# Editing a minibinder against 3-demethoxyubiquinol 3-hydroxylase

The surface this binder covers is a largely hydrophobic strip along the C-terminal helix of 3-demethoxyubiquinol 3-hydroxylase from Cupriavidus necator. Arginines line one edge, and a patch of leucines and a tryptophan lies along the other.

Target sequence: MDTLIKEFDVALRAIAGATRTARANPADRLAPDTEQMSADERRHVAGLMRINHVGEVCAQALYQAQKLTARDGAVRAQMDAAAREEEDHLAWCAERLRELGSRPSLLNPLWYAGAFAIGWMAGRAGDRVSLGFVAETERQVEHHLGGHLDRLPEADGRSRAILEQMRDDEIRHGNAARDAGGIPLPAPVRALMRGASRVMTTAAYRI

Starting minibinder, 73 residues: MSKERKAFKEMLKYYAKNGSPSQKYRAIKLLPLTYFEELFEKVMEKYDTEDEEEYDEMLDEFEEELEEDFDEI

Computed backbone of the complex, before any changes:
């Protein structure tokens, strides 16, 4: 019962963009910058930050489902620690979206529910498969963050600081998953993951 | 893709562009699911191949369709 209530609370916070943070927002050290960007630049940055926010919604859902299905206590603890870091990312992205006059994705319940179901199935396959899924997910997220960093306007230091910290965190999560025994996933599974990511990013950029 | 699913996707695209505000909202919420279904079918047609480039080529075509459709909406 307590576990179910806890998981429901995490889901609601992630979907609604009302998450708690353990670490300060990397952007806090930088001056406000939205007035130095055109309206078109602000919309573009909002689209990119919404994509990143959706990615963190999905990551949270995956980690929670995999934590619930983990067989090894050390794996469960690893998933739990990563999930707590994703709450920081969710909060930073949501705050930036608000600064840009925008909002989280309207489809967040869909993204969360789908990612949770996938994480559950991966966890049921075993801890090595689950860790392999984490490693592949983090590899793809790292790639997307690099591309987003290249597309930020020069004036946008605040989003850059957030995405740089997120990329560093995701590299650590991926390395930890591989080191803990994550196995490579089959090519068609990786293709499904890449394609699913494209559907999500295309929709989230706009909605 | 079956005829029924293709027709459903076209209906959703039509309402997303031309519908009332309520119809647009509902169509936009459901439209990504049709692309997940299409993706699954395309990948499963190739599930025996080990050639990463075949998956990359298929995904590039899929992405182009996706971008065009969402740009219209």
């Amino acid at each position: 019962m307590d576990t179910l209530i806890k998981e429901f609370d995490v889901a609601l916070r992630a979907i609604a963009g009302a998450t708690r943070t353990a670490r300060a927002n990397p952007a806090d050290r930088l001056a406000p910058d939205t007035e130095q960007m055109s309206a078109d630049e602000r919309r573009h940055v909002a689209g990119l930050m919404r994509i990143n926010h959706v990615g963190e919604v999905c990551a949270q859902a995956l980690y929670q489902a995999q934590k619930l299905t983990a067989r090894d206590g050390a794996v469960r603890a690893q998933m739990d620690a990563a999930a707590r870091e994703e709450e920081d990312h969710l909060a930073w992205c949501a705050e930036r979206l608000r600064e840009l006059g925008s909002r989280p994705s309207l489809l967040n319940p869909l993204w969360y529910a789908g990612a949770f179901a996938i994480g559950w199935m991966a966890g049921r396959a075993g801890d090595r498969v689950s860790l392999g899924f984490v490693a592949e997910t983090e590899r793809q997220v790292e790639h997307h963050l690099g591309g987003h960093l290249d597309r930020l306007p020069e004036a946008d230091g605040r989003s850059r600081a957030i995405l740089e910290q997120m990329r560093d965190d995701e590299i650590r999560h991926g390395n930890a998953a591989r080191d803990a025994g994550g196995i490579p996933l089959p090519a068609p599974v990786r293709a499904l993951m890449r394609g699913a990511s494209r559907v999500m990013t295309t929709a989230a950029y706009r909605i | 893709m079956s005829k029924e699913r293709k027709a459903f996707k076209e209906m959703l695209k039509y309402y997303a562009k031309n519908g009332s505000p309520s119809q647009k909202y509902r169509a936009i919420k459901l439209l990504p699911l049709t692309y997940f279904e299409e993706l699954f079918e395309k990948v499963m047609e190739k599930y025996d191949t080990e050639d990463e480039e075949e998956y990359d080529e298929m995904l590039d075509e899929f992405e182009e369709e996706l971008e065009e459709d969402f740009d219209e909406i």

The binder's second helix rests against nonpolar target residues including L107, W111, L192 and V199. Its third helix follows the target from A187 to R206, offering acidic side chains to the arginines. Each design edits the best one so far, called the incumbent. All structures and binding outcomes here come from computer prediction, with nothing measured in the lab.

Design 1. L30E replaces a leucine on the binder's second helix that has no steady contact with the target. The resulting complex is predicted to be slightly tighter than the starting one. The glutamate also stays clear of the target, but binder residues D60 and E63 gain salt bridges to target R194. Extra negative charge may suit this arginine-rich surface even at a distance. This design becomes the incumbent.

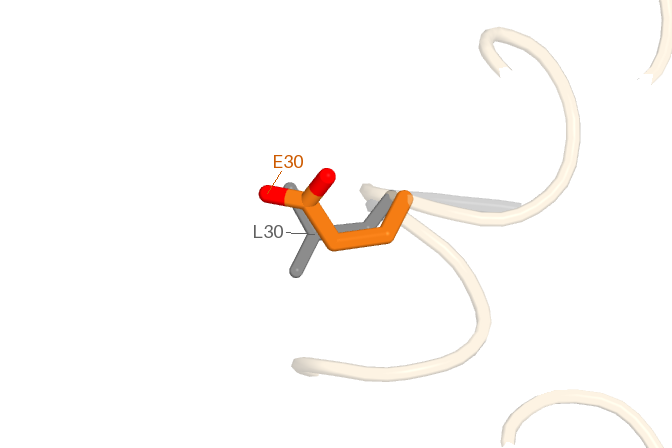
L30E, with the old side chain in gray and the new in orange; target residues, blue in close-ups, are too distant to appear here. Only one of the repeated predictions is pictured each time, with dashes for its possible hydrogen bonds; only those that persist from model to model count as bonds in the text.

Design 2. E52D shortens an acid on the third helix that forms a salt bridge with target R190. With this edit, the binder is expected to bind much like the incumbent. Aspartate keeps the bridge, which suggests that the flexible arginine can meet either length of side chain. The edit is not kept.

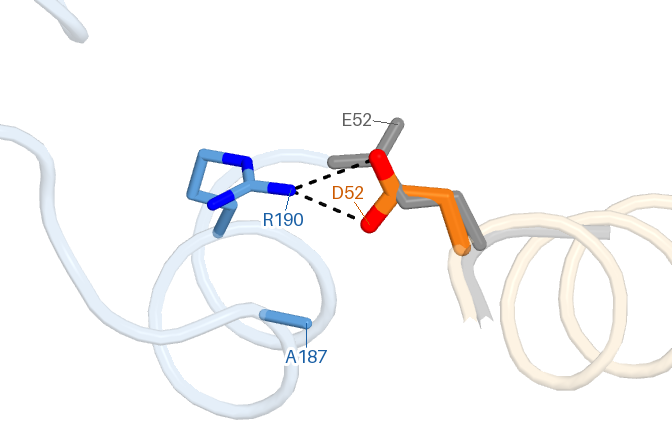
E52D beside target A187 and R190.

Design 3. L59M changes a third-helix leucine lying against target A191 and R194. With methionine there, predicted affinity stays about where it was. The new side chain touches the same residues, so a similarly sized nonpolar group seems to serve equally well. The incumbent stays.

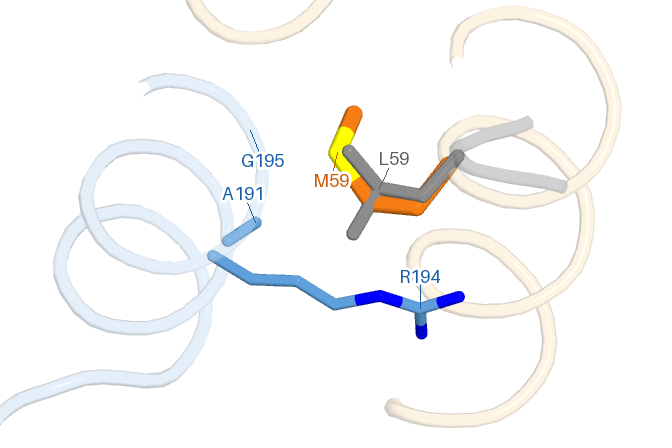
L59M with target A191, R194 and G195.

Design 4. K6E reverses a charge on the first helix, where the lysine makes no lasting contact with the target. As I read the prediction, this is a slight gain for binding. E6 remains off the interface, while binder I28 picks up target L107. As with L30E, a more negative binder may be better matched to the target's arginines. The incumbent now carries K6E/L30E.

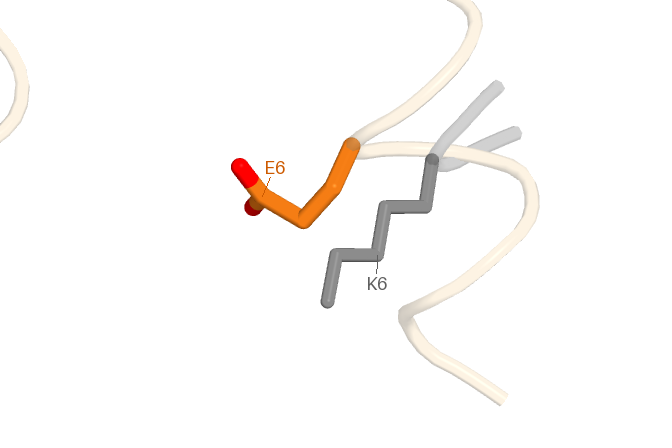
K6E, with no target residue near enough to draw.

Design 5. K29I replaces a second-helix lysine that leans on target L107. Once it is made, the binder is expected to grip more loosely than the incumbent. Isoleucine touches target L107 and I207, but binder L33 loses target L110, and binder Y35 loses target V199. The helix may be settling into a less favorable position, trading established packing for new contacts. The edit is dropped.

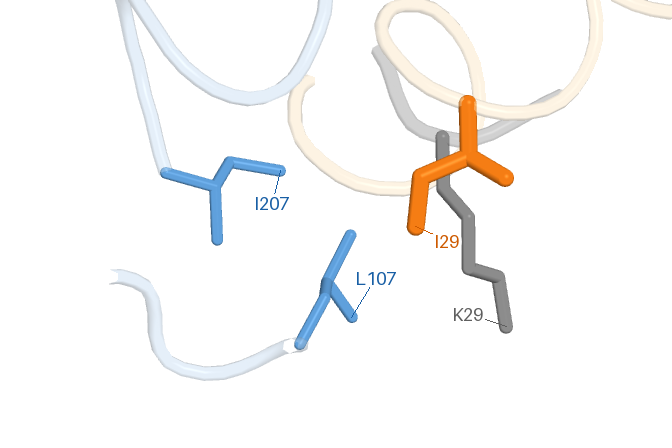
K29I near target L107 and I207, with the old binder laid onto the new pose.

Design 6. F36M removes a second-helix aromatic ring that sits against target W111, A196 and V199. This edit should make little difference to computed binding. Methionine keeps A196 and V199 but loses W111, while binder Y25 and Y47 gain contacts elsewhere. Either those gains compensate or the ring's contact with the tryptophan is dispensable. F36 stays.

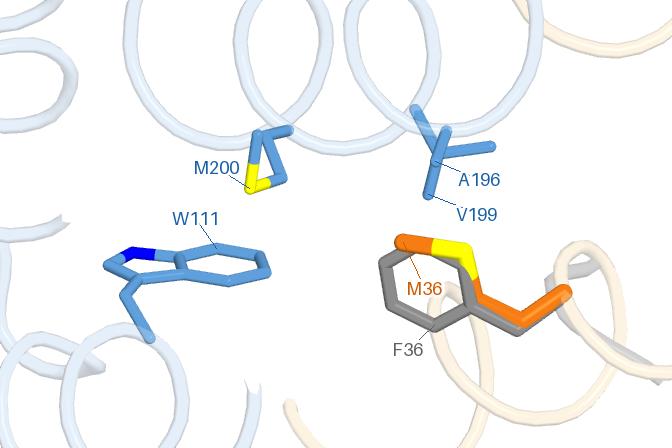
F36M among target W111, A196, V199 and M200.

Design 7. L66Y enlarges a third-helix residue that touches target R198, V199 and T202. The modelled complex is about as tight as the incumbent's. Tyrosine keeps the same partners. Binder Y25 gains contacts with target L106 and L107, while binder L59 and D60 let go of target R194, so the changes may cancel. The incumbent is unchanged.

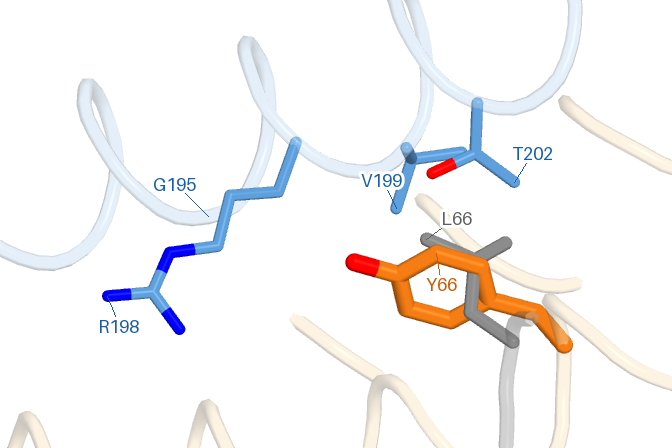
L66Y with target G195, R198, V199 and T202.

Design 8. F70L alters the end of the third helix, where phenylalanine lies against target T202, A203, R206 and I207 and makes a backbone hydrogen bond to R206. This binder is predicted to hold the target more loosely. Leucine retains the other packing but loses I207 and the hydrogen bond. The broad ring probably fills this end of the site better than a smaller aliphatic group can. F70 is retained.

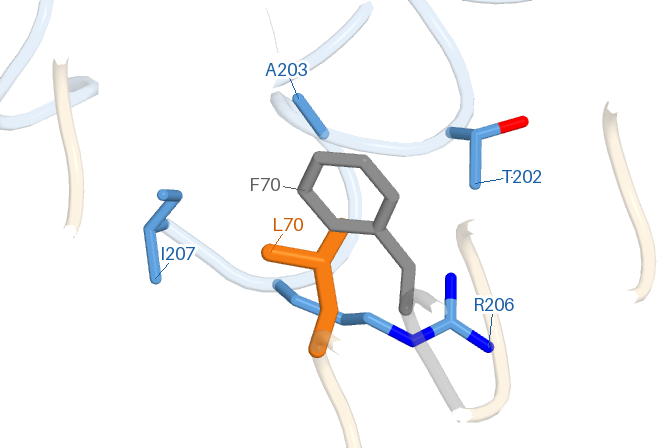
F70L against target T202, A203, R206 and I207.

Design 9. Y55M/D56W changes neighbors on the third helix: Y55 covers target A187, P188 and A191, and D56 pairs with target R194. With both edits, affinity is expected to stay put. Methionine keeps P188 and A191, and tryptophan rests on target R190 and A191. The salt bridges from binder positions 52 and 56 disappear, so new packing may be offsetting lost charge pairing. Neither edit is kept.

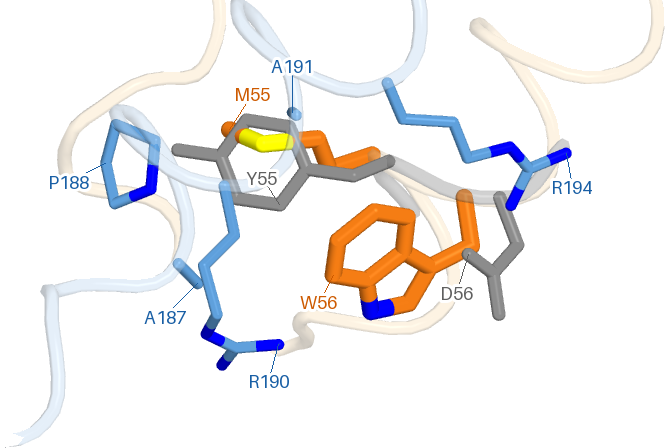
Y55M/D56W with target A187, P188, R190, A191 and R194.

Design 10. K29F/V43I edits the second helix, where K29 touches target L107 and V43 touches target P188 and L192. I read the computed result as a non-event for binding. Phenylalanine adds target L110 and W111, and isoleucine adds target A191. However, binder L33 and Y35 lose their contacts with L110 and V199, suggesting that the larger side chains mostly redistribute the packing. The incumbent stands.

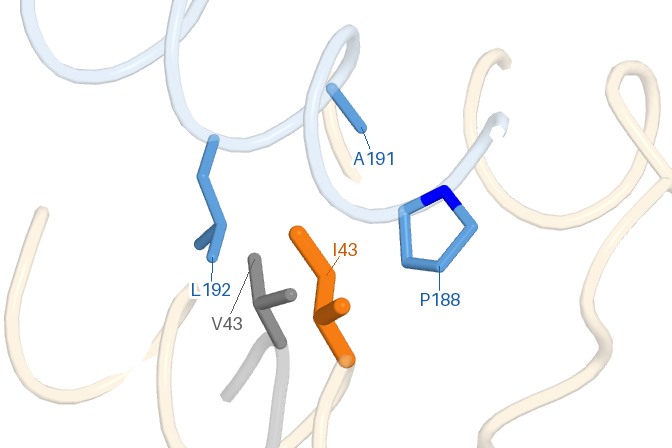
V43I beside target P188, A191 and L192.

Design 11. P32V/T34V replaces a second-helix proline resting on target W111 and a threonine with no steady target contact. With these edits made, the binder is predicted to grip more tightly than the incumbent. V32 touches both W111 and V199, linking the target's tryptophan patch to its C-terminal helix, while V34 stays off the interface. Removing proline also restores a backbone amide hydrogen, which may steady the helix. That makes position 32 a plausible explanation, but neither edit is tested alone. Both join K6E/L30E in the incumbent.

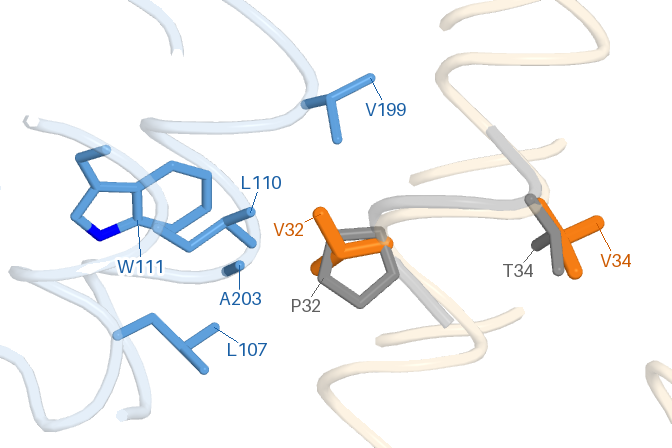
P32V/T34V with target L107, L110, W111, V199 and A203.

Design 12. E50F/L66I changes a loop glutamate that touches target A187 and hydrogen-bonds to its backbone, along with the leucine on target R198, V199 and T202. Adding this pair is predicted to make binding much weaker. F50 still touches A187, but its ring cannot form the hydrogen bond. I66 loses R198, and binder Y55 comes away from target A187 and P188. Disruption at either site could contribute, and the pair is discarded.

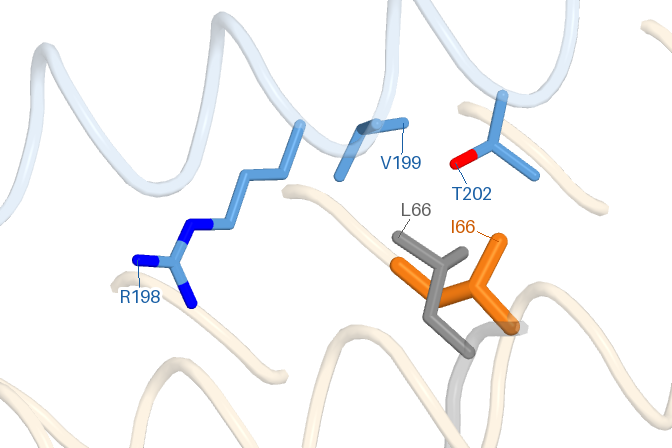
L66I beside target R198, V199 and T202.

Design 13. V32F/Y55W enlarges the valine on target W111 and V199 and the tyrosine on target A187, P188 and A191. The predicted complex is far looser than the incumbent's. W55 keeps the tyrosine's partners, and F32 extends to target L107, L110 and A203, but nearby binder residues Y25, I28 and K29 lose some existing contacts. Too much bulk may push the binder out of its fit, though the two edits cannot be separated. Neither is carried forward.

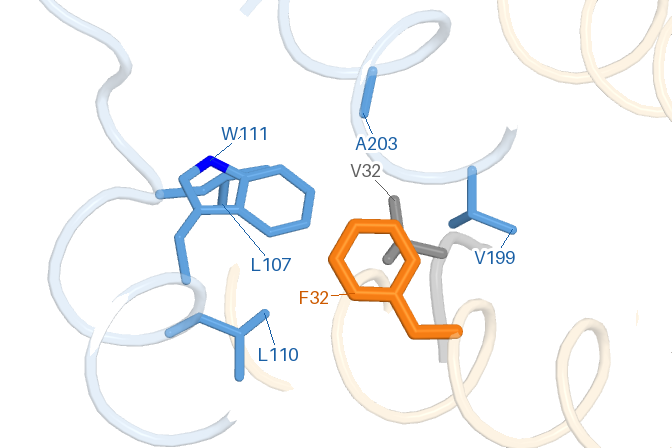
V32F among target L107, L110, W111, V199 and A203.

Design 14. Y47W/L66V changes a loop tyrosine that only grazes target P188, plus the leucine on target R198, V199 and T202. For this pair, the prediction is binding much like the incumbent's. Tryptophan settles onto P188, while valine loses R198, perhaps an even trade. Since I66 also loses R198, that loss alone is a doubtful explanation for design 12. The incumbent remains.

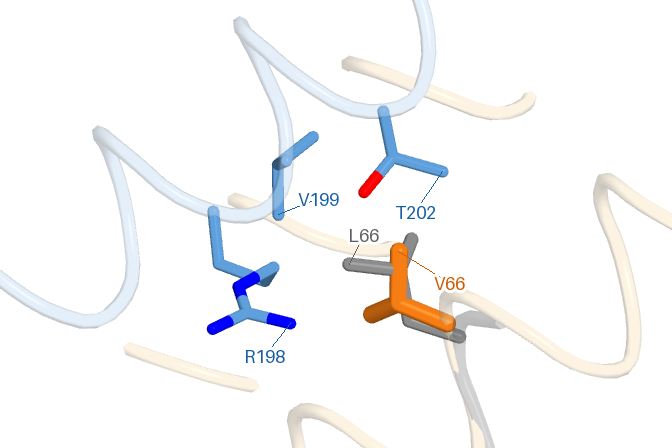
L66V with target R198, V199 and T202.

Design 15. V43Y/Y55I edits the valine on target P188, A191 and L192 and the tyrosine on target A187, P188 and A191. In this case, computed affinity hardly moves. Y43 reaches target V189, and both new side chains give up A191 while keeping P188. Growth at one position may balance shrinkage at the other. Binder E50 also loses its hydrogen bond to A187, so that bond appears not to be essential. The edits are set aside.

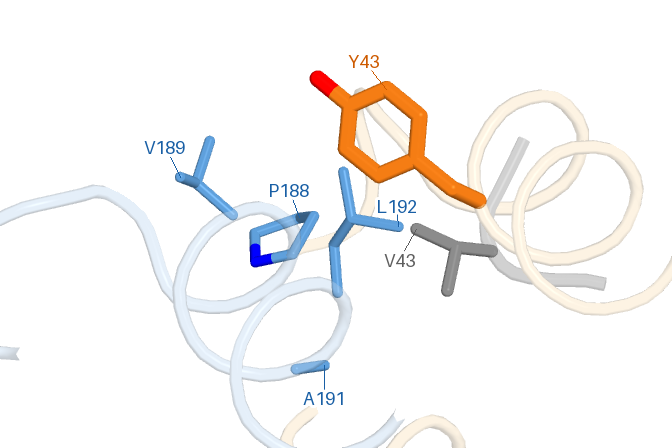
V43Y near target P188, V189, A191 and L192.

Design 16. E67W/F70Q replaces a third-helix glutamate paired with target R198 and the phenylalanine on target T202, A203 and R206. The way I see it, this is a predicted loss for binding. Tryptophan takes over the phenylalanine's packing partners, and glutamine touches and hydrogen-bonds to R206. Binder positions 63 and 67 both lose their salt bridges to R198. The result fits the preference for F70 seen in design 8, though the lost charge pairs may matter too. The incumbent stays.

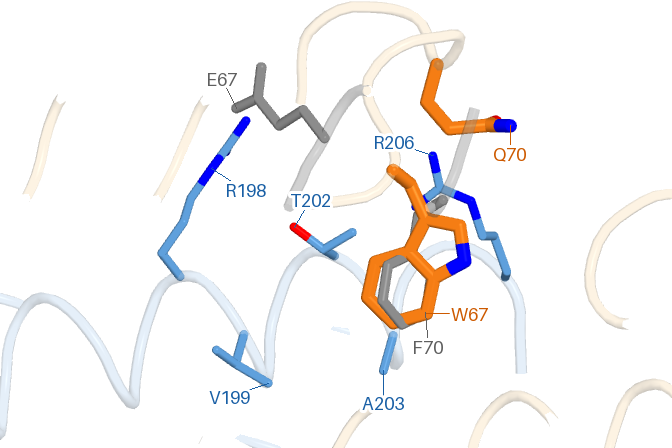
E67W/F70Q with target R198, V199, T202, A203 and R206.

Design 17. K29V puts a small branched residue in place of the lysine on target L107. After this edit, the binder is expected to grip about as tightly as the incumbent. Valine only brushes target L107 and L110. Binder L33 and Y35 lose the same contacts as with K29I, so those losses alone do not explain isoleucine's poorer result, which also comes on an earlier incumbent. The edit is not kept.

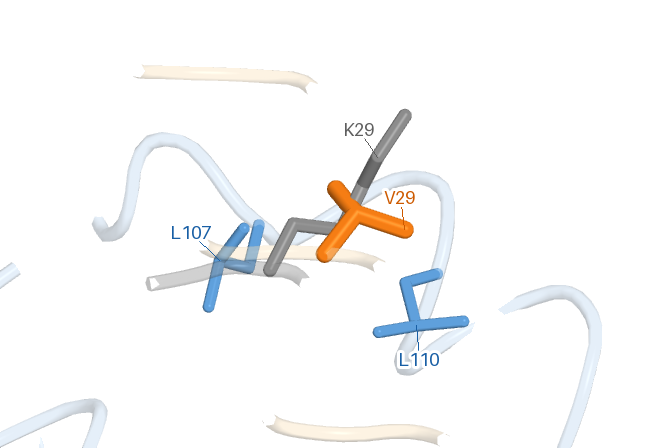
K29V beside target L107 and L110.

The best design overall is design 11, carrying K6E/L30E/P32V/T34V. It is predicted to bind far better than the starting minibinder, and its interface is modelled with confidence.

Final sequence: MSKEREAFKEMLKYYAKNGSPSQKYRAIKELVLVYFEELFEKVMEKYDTEDEEEYDEMLDEFEEELEEDFDEI

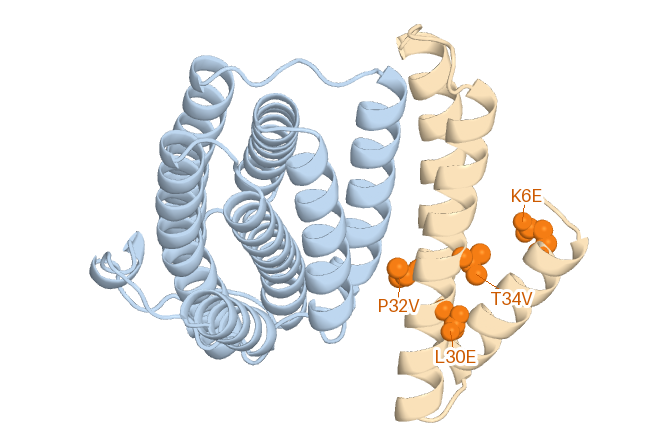
The final complex, with the target in pale blue, the binder in pale orange and the side chains changed by K6E/L30E/P32V/T34V as orange spheres.

For this target, the predictions favor a nonpolar center with an acidic edge. On the binder's second helix, Y25, K29 and L33 cover the target's leucine patch, V32 and F36 span target W111 and V199, and L39 and V43 meet target L192. On the third, Y55, L59, F62, L66 and F70 follow the target's C-terminal helix. Position 70 does best with phenylalanine among the residues tried, and position 32 with valine, introduced together with V34. Positions 36 and 59 accept methionine and position 66 accepts tyrosine, without a predicted gain.

Along the edge, binder E52, D56, D60, E63, E67 and D71 pair with target R190, R194, R198 and R206, and glutamates away from the interface at binder positions 6 and 30 each help slightly. The predictions argue against K29I, F70L and E67W/F70Q, and most strongly against E50F/L66I and V32F/Y55W. Larger aromatic residues often reach more of the target without improving predicted binding, so the favored binder keeps its existing packing and a negative charge to complement the arginines.